Questions and answers on a nanobody for the flagellar protein FliT

At the centre of this site on Shewanella FliT sits a glutamate, an acidic side chain on a helix, with greasy leucines and isoleucines close by and more acids around it. A binder has to satisfy that charge and cover the grease at once. The target is FliT, possibly one domain of it, and the binder is a nanobody, a single antibody domain that makes contact mainly through three loops, CDR1, CDR2 and CDR3. Every structure and every outcome here is computed, not measured: the binding effects are plausible, but they remain predictions.

Target sequence: MNLEQQILLDELANLSKKLVGVVDQLEQCLMEQLEEHEELARVLHDLVFERQKLIEQLVTLPLESSQDVLEQQHQLTLDIERRISVVRKAYADTLITLRGNDRKLNVYRSLDFER

Starting nanobody sequence: QVQLVESGGGSVQAGGSLRLSCAASGTVSSLYFMGWFRQAPGKEREGVAALRIADGRRYYADSVKGRFTVSLDNAKNTVYLQMNSLKPEDTALYYCAAMEPRRRPTSVFREWPYWGQGTQVTVSA

Backbone model:
């Protein structure tokens, strides 16, 4: 495995760990703490975008050297999307209860994964 | 803007050792990686070793693992490549290179934008 492949795989692993950590924080964040929740959601958005860019670079590598890693990353993506969907719904329900506001829901619109 | 200057190249017999140095100047506090590449005549340039600045994580091409060591002297903004057990196949022009962090939100993993002039390493059989 060449140097650039090693760096790319390590960066992806580190970024994926950070991403999971932010999802963990969002799941533990009290929904009434709207400002904290919104800040974590912005961090999440940036990490999702950056991770997607690394995955796109990974798919340009020889298939055999990266196939297991790509499958693992795909399963992680599905899990993260499911977890984010649950948190997004809880946040939306909280905003409705406290005083619904379409602007606050827009924090999550930019996180939709493109298929 | 970052400038990179290599030194320490030369000729050695197989089994010998050399140490390359790369002094960085300019906006060096912004660097994410520093590393070494090489290009043999008639071949494509290839990565040899790299170091992530923030935490000192080191990376090596499989062809040099166990023989080469990359290190950093933060006080001098200088990265080193210690090359031991040299082989004729290690003969190449060696370049120092540096990379800045990816920017948000349009970040992609970047190519290496900063390069030195190169220093020749020649290993005789």
């Amino acid at each position: 495995m060449n140097l650039e492949q090693q760096i790319l795989l390590d960066e992806l692993a580190n970024l994926s760990k950070k991403l999971v950590g932010v999802v963990d924080q969002l799941e533990q964040c009290l929904m009434e703490q709207l400002e904290e929740h919104e800040e974590l959601a912005r961090v999440l958005h940036d990490l999702v975008f950056e991770r997607q860019k690394l995955i796109e670079q990974l798919v340009t590598l020889p298939l055999e050297s990266s196939q297991d890693v790509l499958e693992q990353q795909h399963q992680l993506t599905l899990d993260i999307e499911r977890r984010i969907s649950v948190v997004r719904k809880a946040y939306a329900d909280t905003l409705i209860t406290l005083r619904g506001n379409d602007r606050k829901l827009n924090v999550y619109r930019s996180l939709d994964f493109e298929r | 803007q970052v400038q990179l200057v290599e030194s320490g190249g030369g000729s050695v017999q197989a089994g010998g050792s050399l140490r390359l140095s790369c002094a960085a100047s300019g906006t060096v506090s912004s660097l994410y990686f520093m590393g070494w590449f090489r290009q043999a005549p008639g071949k494509e340039r290839e990565g040899v070793a790299a170091l992530r600045i923030a935490d000192g994580r080191r990376y090596y091409a499989d062809s040099v693992k166990g023989r080469f060591t990359v290190s950093l002297d933060n006080a001098k903004n200088t990265v080193y490549l210690q090359m031991n057990s040299l082989k004729p196949e290690d003969t190449a022009l060696y370049y120092c290179a540096a990379m800045e962090p990816r920017r948000r939100p349009t970040s992609v993993f970047r190519e290496w934008p900063y390069w030195g002039q190169g220093t020749q390493v020649t290993v005789s059989a």

Residues are counted straight along each chain, not by an antibody numbering scheme. The glutamate is E11 of the target. In the starting model, the binder's Y32, F33, R52, R102 and F109 all touch it. R52 and R57 also pair with the target's D10, while R104 pairs with D46. Each variant below is made in the current lead, the best design so far, which at first is the starting design.

1. Q: What happens when CDR3 residue M99 is changed by the mutation M99I?

A: The variant scores above the current lead and replaces it, so I99 is carried forward. The contacts don't explain why. Neither M99 nor I99 steadily touches the target. Elsewhere, the backbone of S107 gains an H-bond to Q57, while Y32 loses its packing on E11 and R102 its salt bridge with E50. An indirect effect within the binder is possible, but the model doesn't show one.

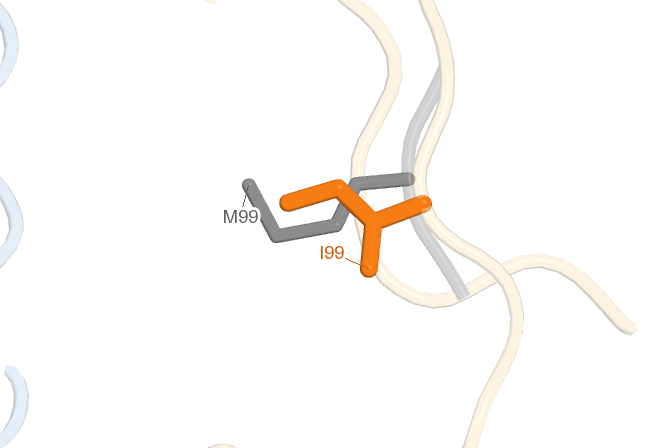
Close-up of M99I, with the old side chain in gray, the new one in orange and target residues in blue, though none is close enough to be drawn. Dashes in these pictures mark polar contacts in a single prediction; a bond that most other predictions lack is treated as absent in the text.

2. Q: What do the mutations R52F, in CDR2, and F109Y, in CDR3, do together?

A: They are predicted to destabilize the complex, and the current lead stays. R52 holds salt bridges with D10 and E11; F52 has no steady contact. Y109 still packs on I7 and E11, adds L54 and an H-bond to E11, but loses the backbone H-bond to Q57. A likely reason for the result is that an uncharged ring can't replace a positive charge facing two acids, though the pair was not tested separately.

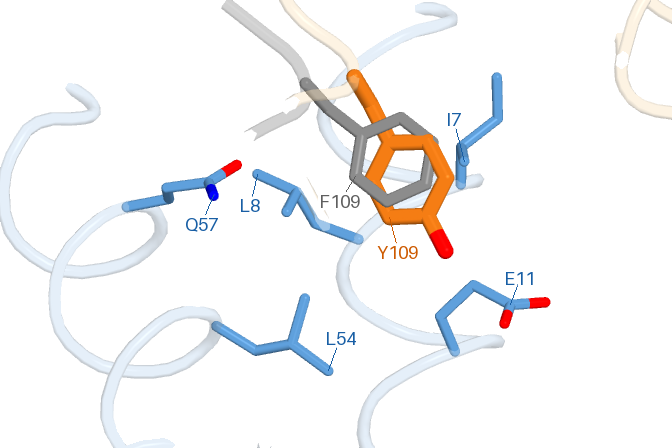
Close-up of F109Y, with target residues I7, L8, E11, L54 and Q57.

3. Q: Can CDR1 residue Y32 become an acid, through the mutation Y32E?

A: The modelled binding is about unchanged, and the current lead keeps Y32. The tyrosine's H-bond to E11 disappears, and E32 places a like charge near that glutamate, which would be expected to hurt. Packing on E11 by F33 and F109 also goes, as does the S107 backbone H-bond to Q57. New contacts may offset this: D62 H-bonds to Q6, and R104 forms a salt bridge with E50.

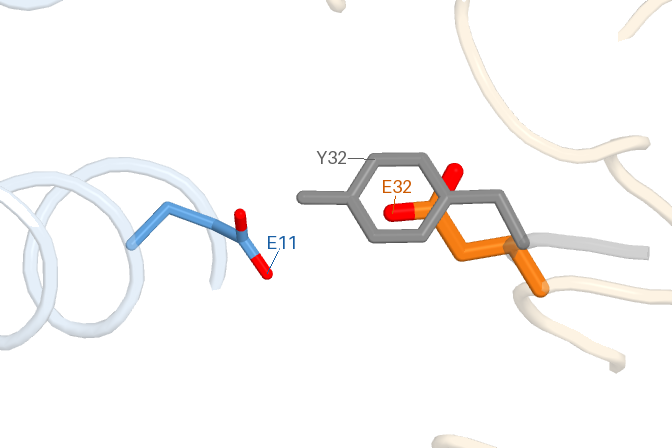
Close-up of Y32E beside the target's E11.

4. Q: What does the CDR3 mutation P105G do?

A: It makes no clear difference, so P105 stays in the current lead. The proline only grazes E50, whereas the backbone of G105 forms an H-bond to the same residue. One extra H-bond does not lift the prediction. A flexible glycine might cost something in return, but the contacts can't show that.

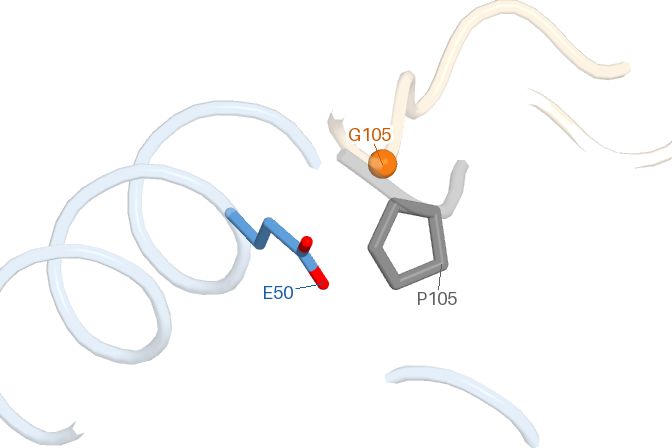
Close-up of P105G beside the target's E50.

5. Q: How does the current lead respond to two CDR2 mutations, A50P and Y59L?

A: Very badly: this variant scores far below the current lead, which is kept. Before the change, A50 packs on L3, while Y59 packs on Q6, I7 and D10 and H-bonds to D10. Afterwards the model can't place the complex reliably, so there are no new contacts to interpret. Leucine has no hydroxyl to offer D10, and proline stiffens a backbone, but which mutation does the damage is unknown.

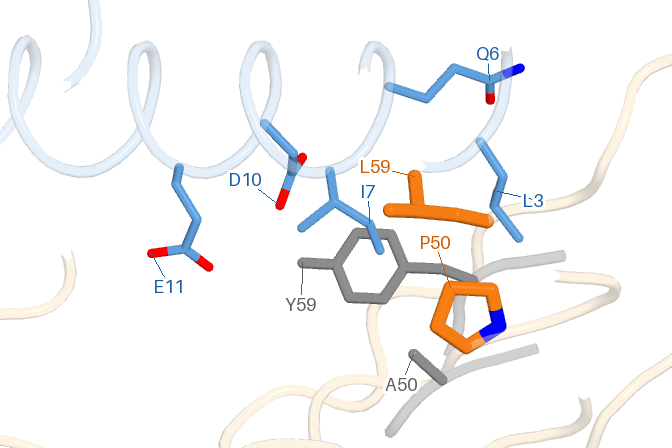
Close-up of A50P and Y59L, with target residues L3, Q6, I7, D10 and E11.

6. Q: What if F33 in CDR1 is trimmed by F33V while V108 in CDR3 is enlarged by V108L?

A: The modelled interface deteriorates, and neither mutation is kept. F33 packs on I7 and E11, but V33 only brushes I7. V108 packs on Q57, and L108 has a weaker touch there. R52 also loses its salt bridge with E11, although Y32 and W112 gain packing on E11 and I7. Valine is probably too small to cover what the phenylalanine ring covers, but the two effects aren't separated.

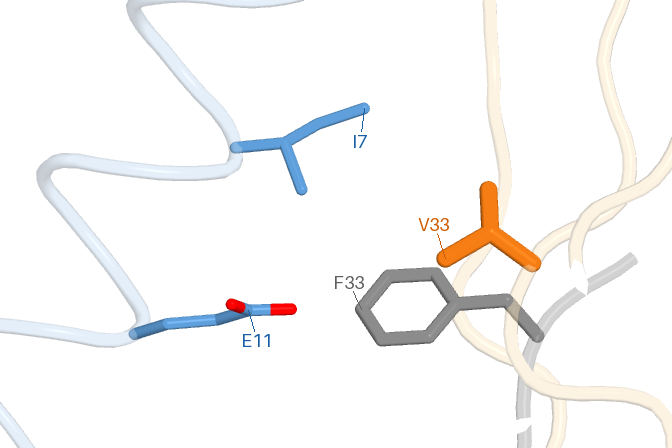
Close-up of F33V, with target residues I7 and E11.

7. Q: Does an acid suit CDR3 position 106, as tested by T106E?

A: It neither helps nor harms to any clear degree, and T106 remains in the current lead. The threonine lies at the edge of the contact, lightly touching E50. E106 lightly touches Q57 instead. With so little contact before or after, a flat result is unsurprising.

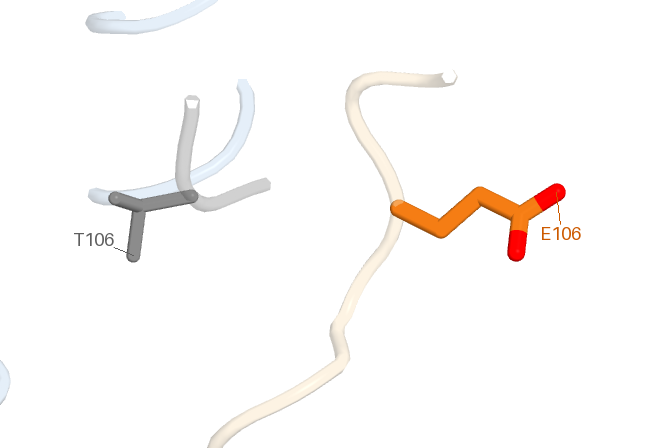
Close-up of T106E, with the old binder laid onto the new pose and no target residue close enough to be drawn.

8. Q: What follows from F33Y in CDR1 combined with R110L in CDR3?

A: This variant is more likely to bind, by the model, and becomes the current lead with Y33 and L110. Y33 keeps the packing of F33 on I7 and E11 and adds an H-bond to E11. R110 hardly meets E4 and Q57, while L110 packs on E4, I7 and L8 and makes a backbone H-bond to Q57. F109 gives up its packing on I7 and L8. A greasy side chain plausibly suits I7 and L8 better than a charged one, but the credit belongs to the pair.

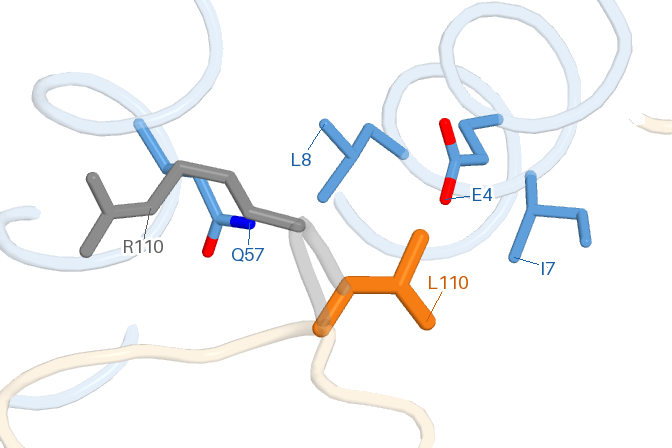
Close-up of R110L, with the old binder laid onto the new pose and target residues E4, I7, L8 and Q57.

9. Q: Would a greasy residue serve better at position 106, through T106I?

A: The score is much the same, so the current lead still carries T106. I106 packs on L54, where the threonine had only light touches with F49 and K53. In exchange, P105 loses its packing on F49 and F109 its backbone H-bond to Q57. The gain and the losses may simply cancel.

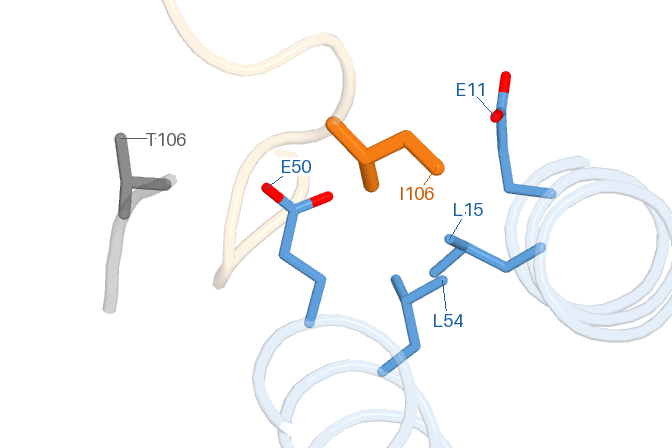
Close-up of T106I, with the old binder laid onto the new pose and target residues E11, L15, E50 and L54.

10. Q: How do Y59F in CDR2 and F109R and L110Y in CDR3 behave as a trio?

A: They leave the prediction roughly level, and none is adopted. F59 keeps the packing on Q6, I7 and D10 but loses the H-bond to D10. R109 packs on Q57 in place of E11 and L54. Y110 packs on L8 alone, where L110 also covers E4 and I7. Lost contacts would suggest a weaker complex, so these contacts don't explain the even result.

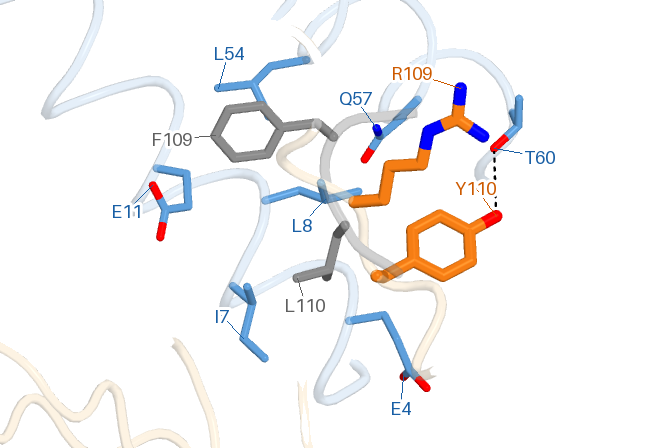
Close-up of F109R and L110Y, with target residues E4, I7, L8, E11, L54, Q57 and T60.

11. Q: Does shrinking V108 in CDR3 with V108A matter?

A: Hardly, according to the model, and the current lead keeps its valine. V108 only grazes Q57 in this lead, and A108 does the same. A side chain with so little contact has little to lose when it is shortened.

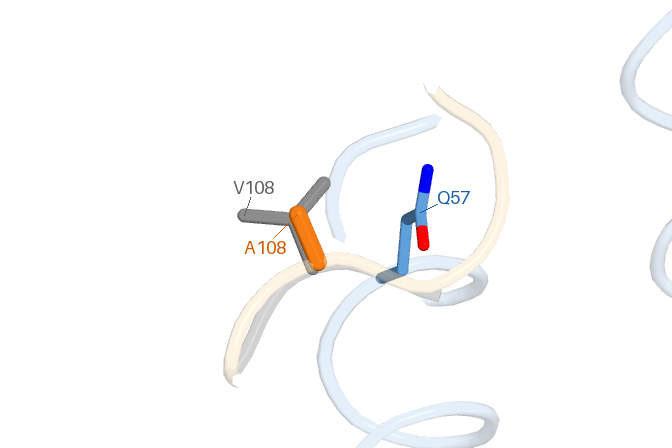
Close-up of V108A beside the target's Q57.

12. Q: What do three neighbouring CDR3 mutations, T106Y, S107H and F109L, do together?

A: They are predicted to stabilize the complex, and all three enter the new current lead. T106 merely grazes F49 and K53, but Y106 packs on L15, K18, V43, D46, L47 and E50. H107 packs on E50 and H-bonds to it. L109 packs only on Q57, giving up the contacts of F109 with E11 and L54. R104 also gains a salt bridge with E50. The broad reach of the Y106 ring is a likely contributor, though no variant isolates it.

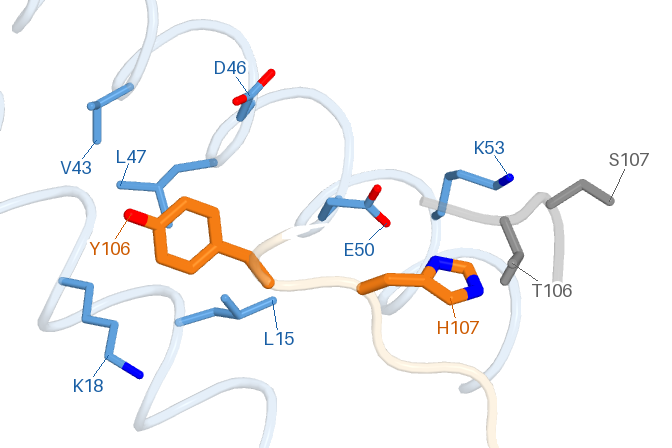
Close-up of T106Y and S107H, with the old binder laid onto the new pose and target residues L15, K18, V43, D46, L47, E50 and K53.

13. Q: What happens when R52K in CDR2 is paired with L109D in CDR3?

A: The pair scores above the current lead and takes its place, carrying K52 and D109 forward. K52 keeps a salt bridge with E11 but loses the one R52 made with D10. L109 packs on Q57, while D109 has no steady contact, and L110 loses its backbone H-bond to Q57. On contacts alone this looks like a loss, so the improvement is unexplained. It does suggest that lysine can supply the positive charge here.

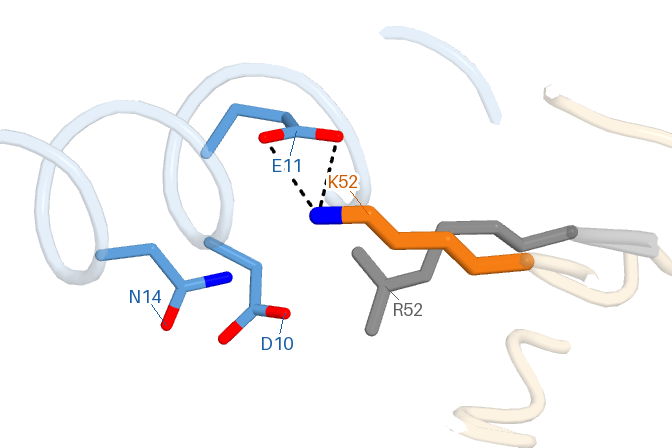
Close-up of R52K, with target residues D10, E11 and N14.

14. Q: Can the current lead absorb Y33R in CDR1, Y59M in CDR2 and L110A in CDR3?

A: It is less likely to bind with them, by the model, and all three are dropped. R33 still packs on I7 and forms salt bridges with D10 and E11, but K52 loses its own with E11. M59 packs on Q6, I7 and D10 without the H-bond Y59 makes to D10. A110 just touches Q57, whereas L110 packs on I7 and L8. The small alanine probably leaves that greasy patch less covered, but the blame can't be divided.

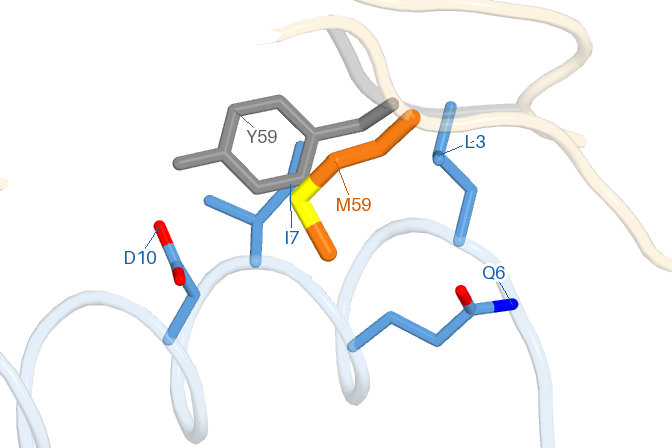
Close-up of Y59M, with target residues L3, Q6, I7 and D10.

15. Q: What is the effect of P105V together with V108A, both in CDR3?

A: The complex is predicted to be far less stable, and the current lead is unchanged. P105 brushes D46 and E50, while V105 has no steady contact. V108 now packs on E11 and L54; A108 keeps only L54. Y106 also loses its packing on D46 and E50. V108A was neutral alone in an earlier lead, where V108 had less contact, so that result doesn't clear it here. The contacts alone hardly account for so large a drop.

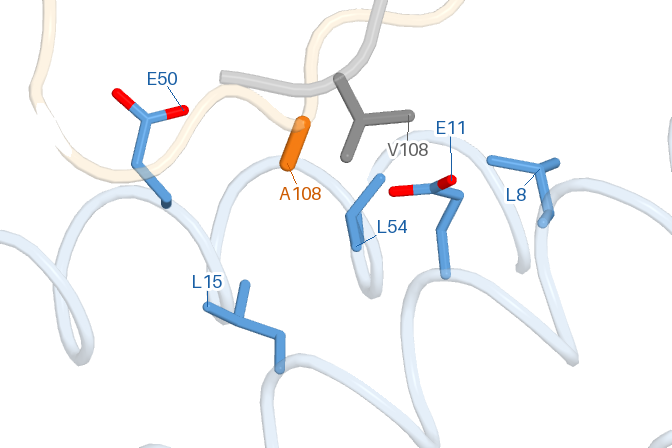
Close-up of V108A, with target residues L8, E11, L15, E50 and L54.

16. Q: How do Y33V in CDR1 and Y59R in CDR2 fare as a pair?

A: The variant scores below the current lead, which retains both tyrosines. Y33 packs on I7 and H-bonds to E11; V33 has no steady contact. Y59 packs on I7 and D10 with an H-bond to D10, while R59 packs on Q6 and forms a salt bridge with D10. Since R59 still engages D10, the small, nonpolar V33 may be the weaker replacement, but the pair doesn't prove it.

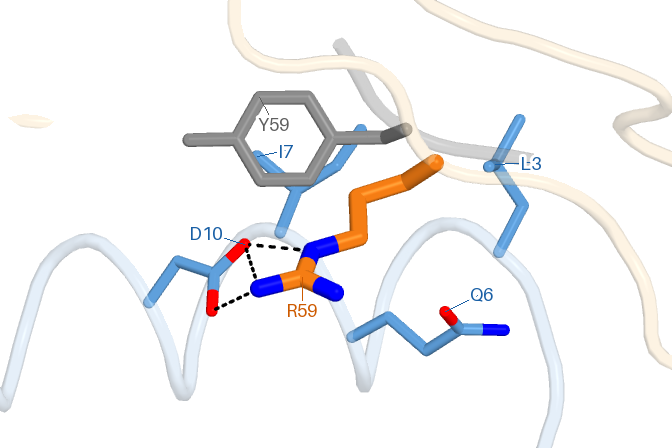
Close-up of Y59R, with target residues L3, Q6, I7 and D10.

17. Q: What do Y32Q in CDR1 and A54G in CDR2 change?

A: Predicted binding worsens, and both mutations are set aside. Y32 H-bonds to E11, and Q32 has no steady contact. Position 54 doesn't steadily touch the target with either residue. The lost H-bond is an obvious suspect, yet Y32E lost it too in an earlier lead without a clear penalty, so the cause stays open.

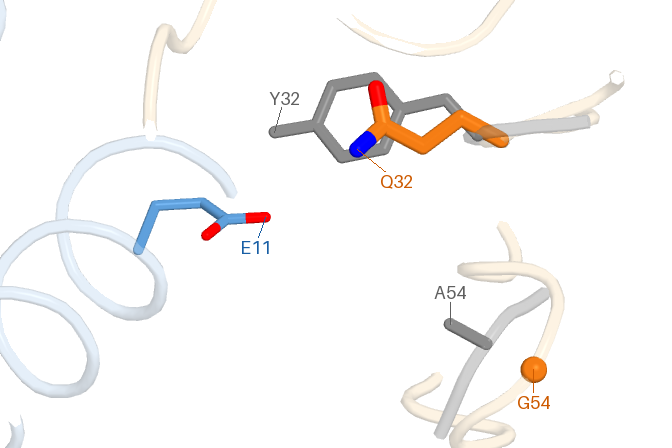
Close-up of Y32Q and A54G, with the target's E11.

18. Q: Does a larger greasy side chain help at CDR3 position 105, through P105L?

A: No, the modelled interface deteriorates, and P105 stays. L105 packs on D46, which P105 only brushes, and Y33 gains packing on E11. Against that, D62 loses its H-bond to Q6, R104 its salt bridge with E50, and Y106 its packing on L15. Placing a greasy side chain against an acid is a poor match, which may explain part of the result.

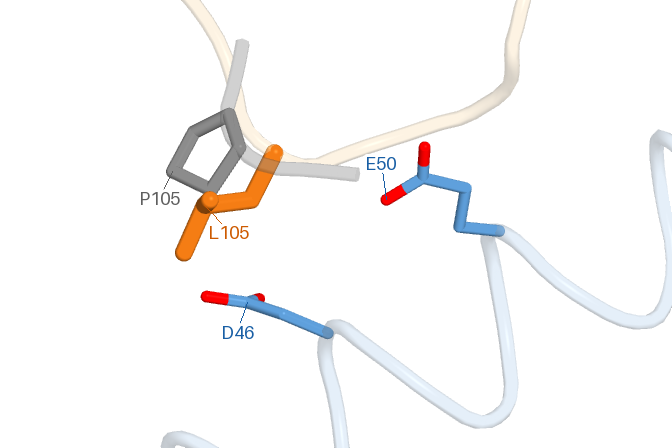
Close-up of P105L, with target residues D46 and E50.

The best design overall is the variant with R52K and L109D. Relative to the start it carries F33Y, R52K, M99I, T106Y, S107H, F109D and R110L, and it is predicted to bind far better than the starting design.

Final nanobody sequence: QVQLVESGGGSVQAGGSLRLSCAASGTVSSLYYMGWFRQAPGKEREGVAALKIADGRRYYADSVKGRFTVSLDNAKNTVYLQMNSLKPEDTALYYCAAIEPRRRPYHVDLEWPYWGQGTQVTVSA

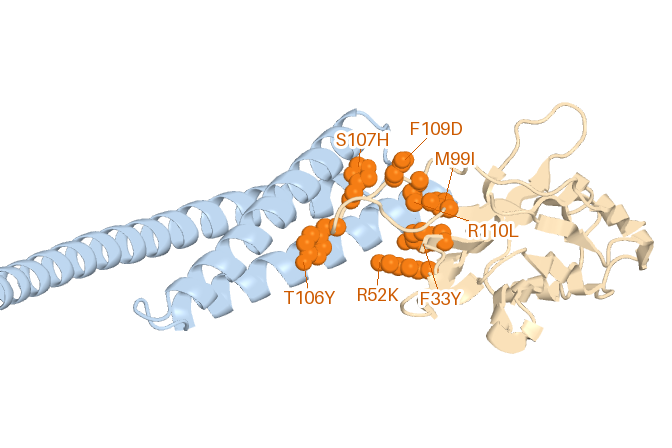
The whole final complex, with the target in pale blue, the binder in pale orange and the side chains that differ from the start as orange spheres.

What does this target want from a binder? The predictions favor answering its acids with positive or polar groups while covering its greasy residues with fitting side chains. Near E11 and I7, position 33 favors tyrosine; valine appears only in weaker variants, and arginine in one, always alongside other mutations. Position 52 favors a positive charge, lysine or arginine, over phenylalanine. At 59, tyrosine packs on I7 and H-bonds to D10. Phenylalanine is tolerated within a trio, while leucine, methionine and arginine all occur in losing combinations.

In CDR3, position 110 favors leucine against I7 and L8, and 106 a broad tyrosine that reaches L15, V43 and L47; glutamate and isoleucine bring no gain there. H107 adds contact with E50, though its own share is unknown. Position 109 accepts very different side chains and ends with no steady contact, so it is a poor place to seek a decisive one. I99 helps without touching the target.

Some positions are best left alone. P105 tolerates glycine, but leucine is worse, and valine appears in a much worse pair. Y32 is a sensible choice for its H-bond to E11, though the evidence is mixed. A50 was changed only in a pair that failed badly, so altering it is a risk. The broader caution is that contact counts mislead: some variants gain contacts and score no better, while others lose them and improve.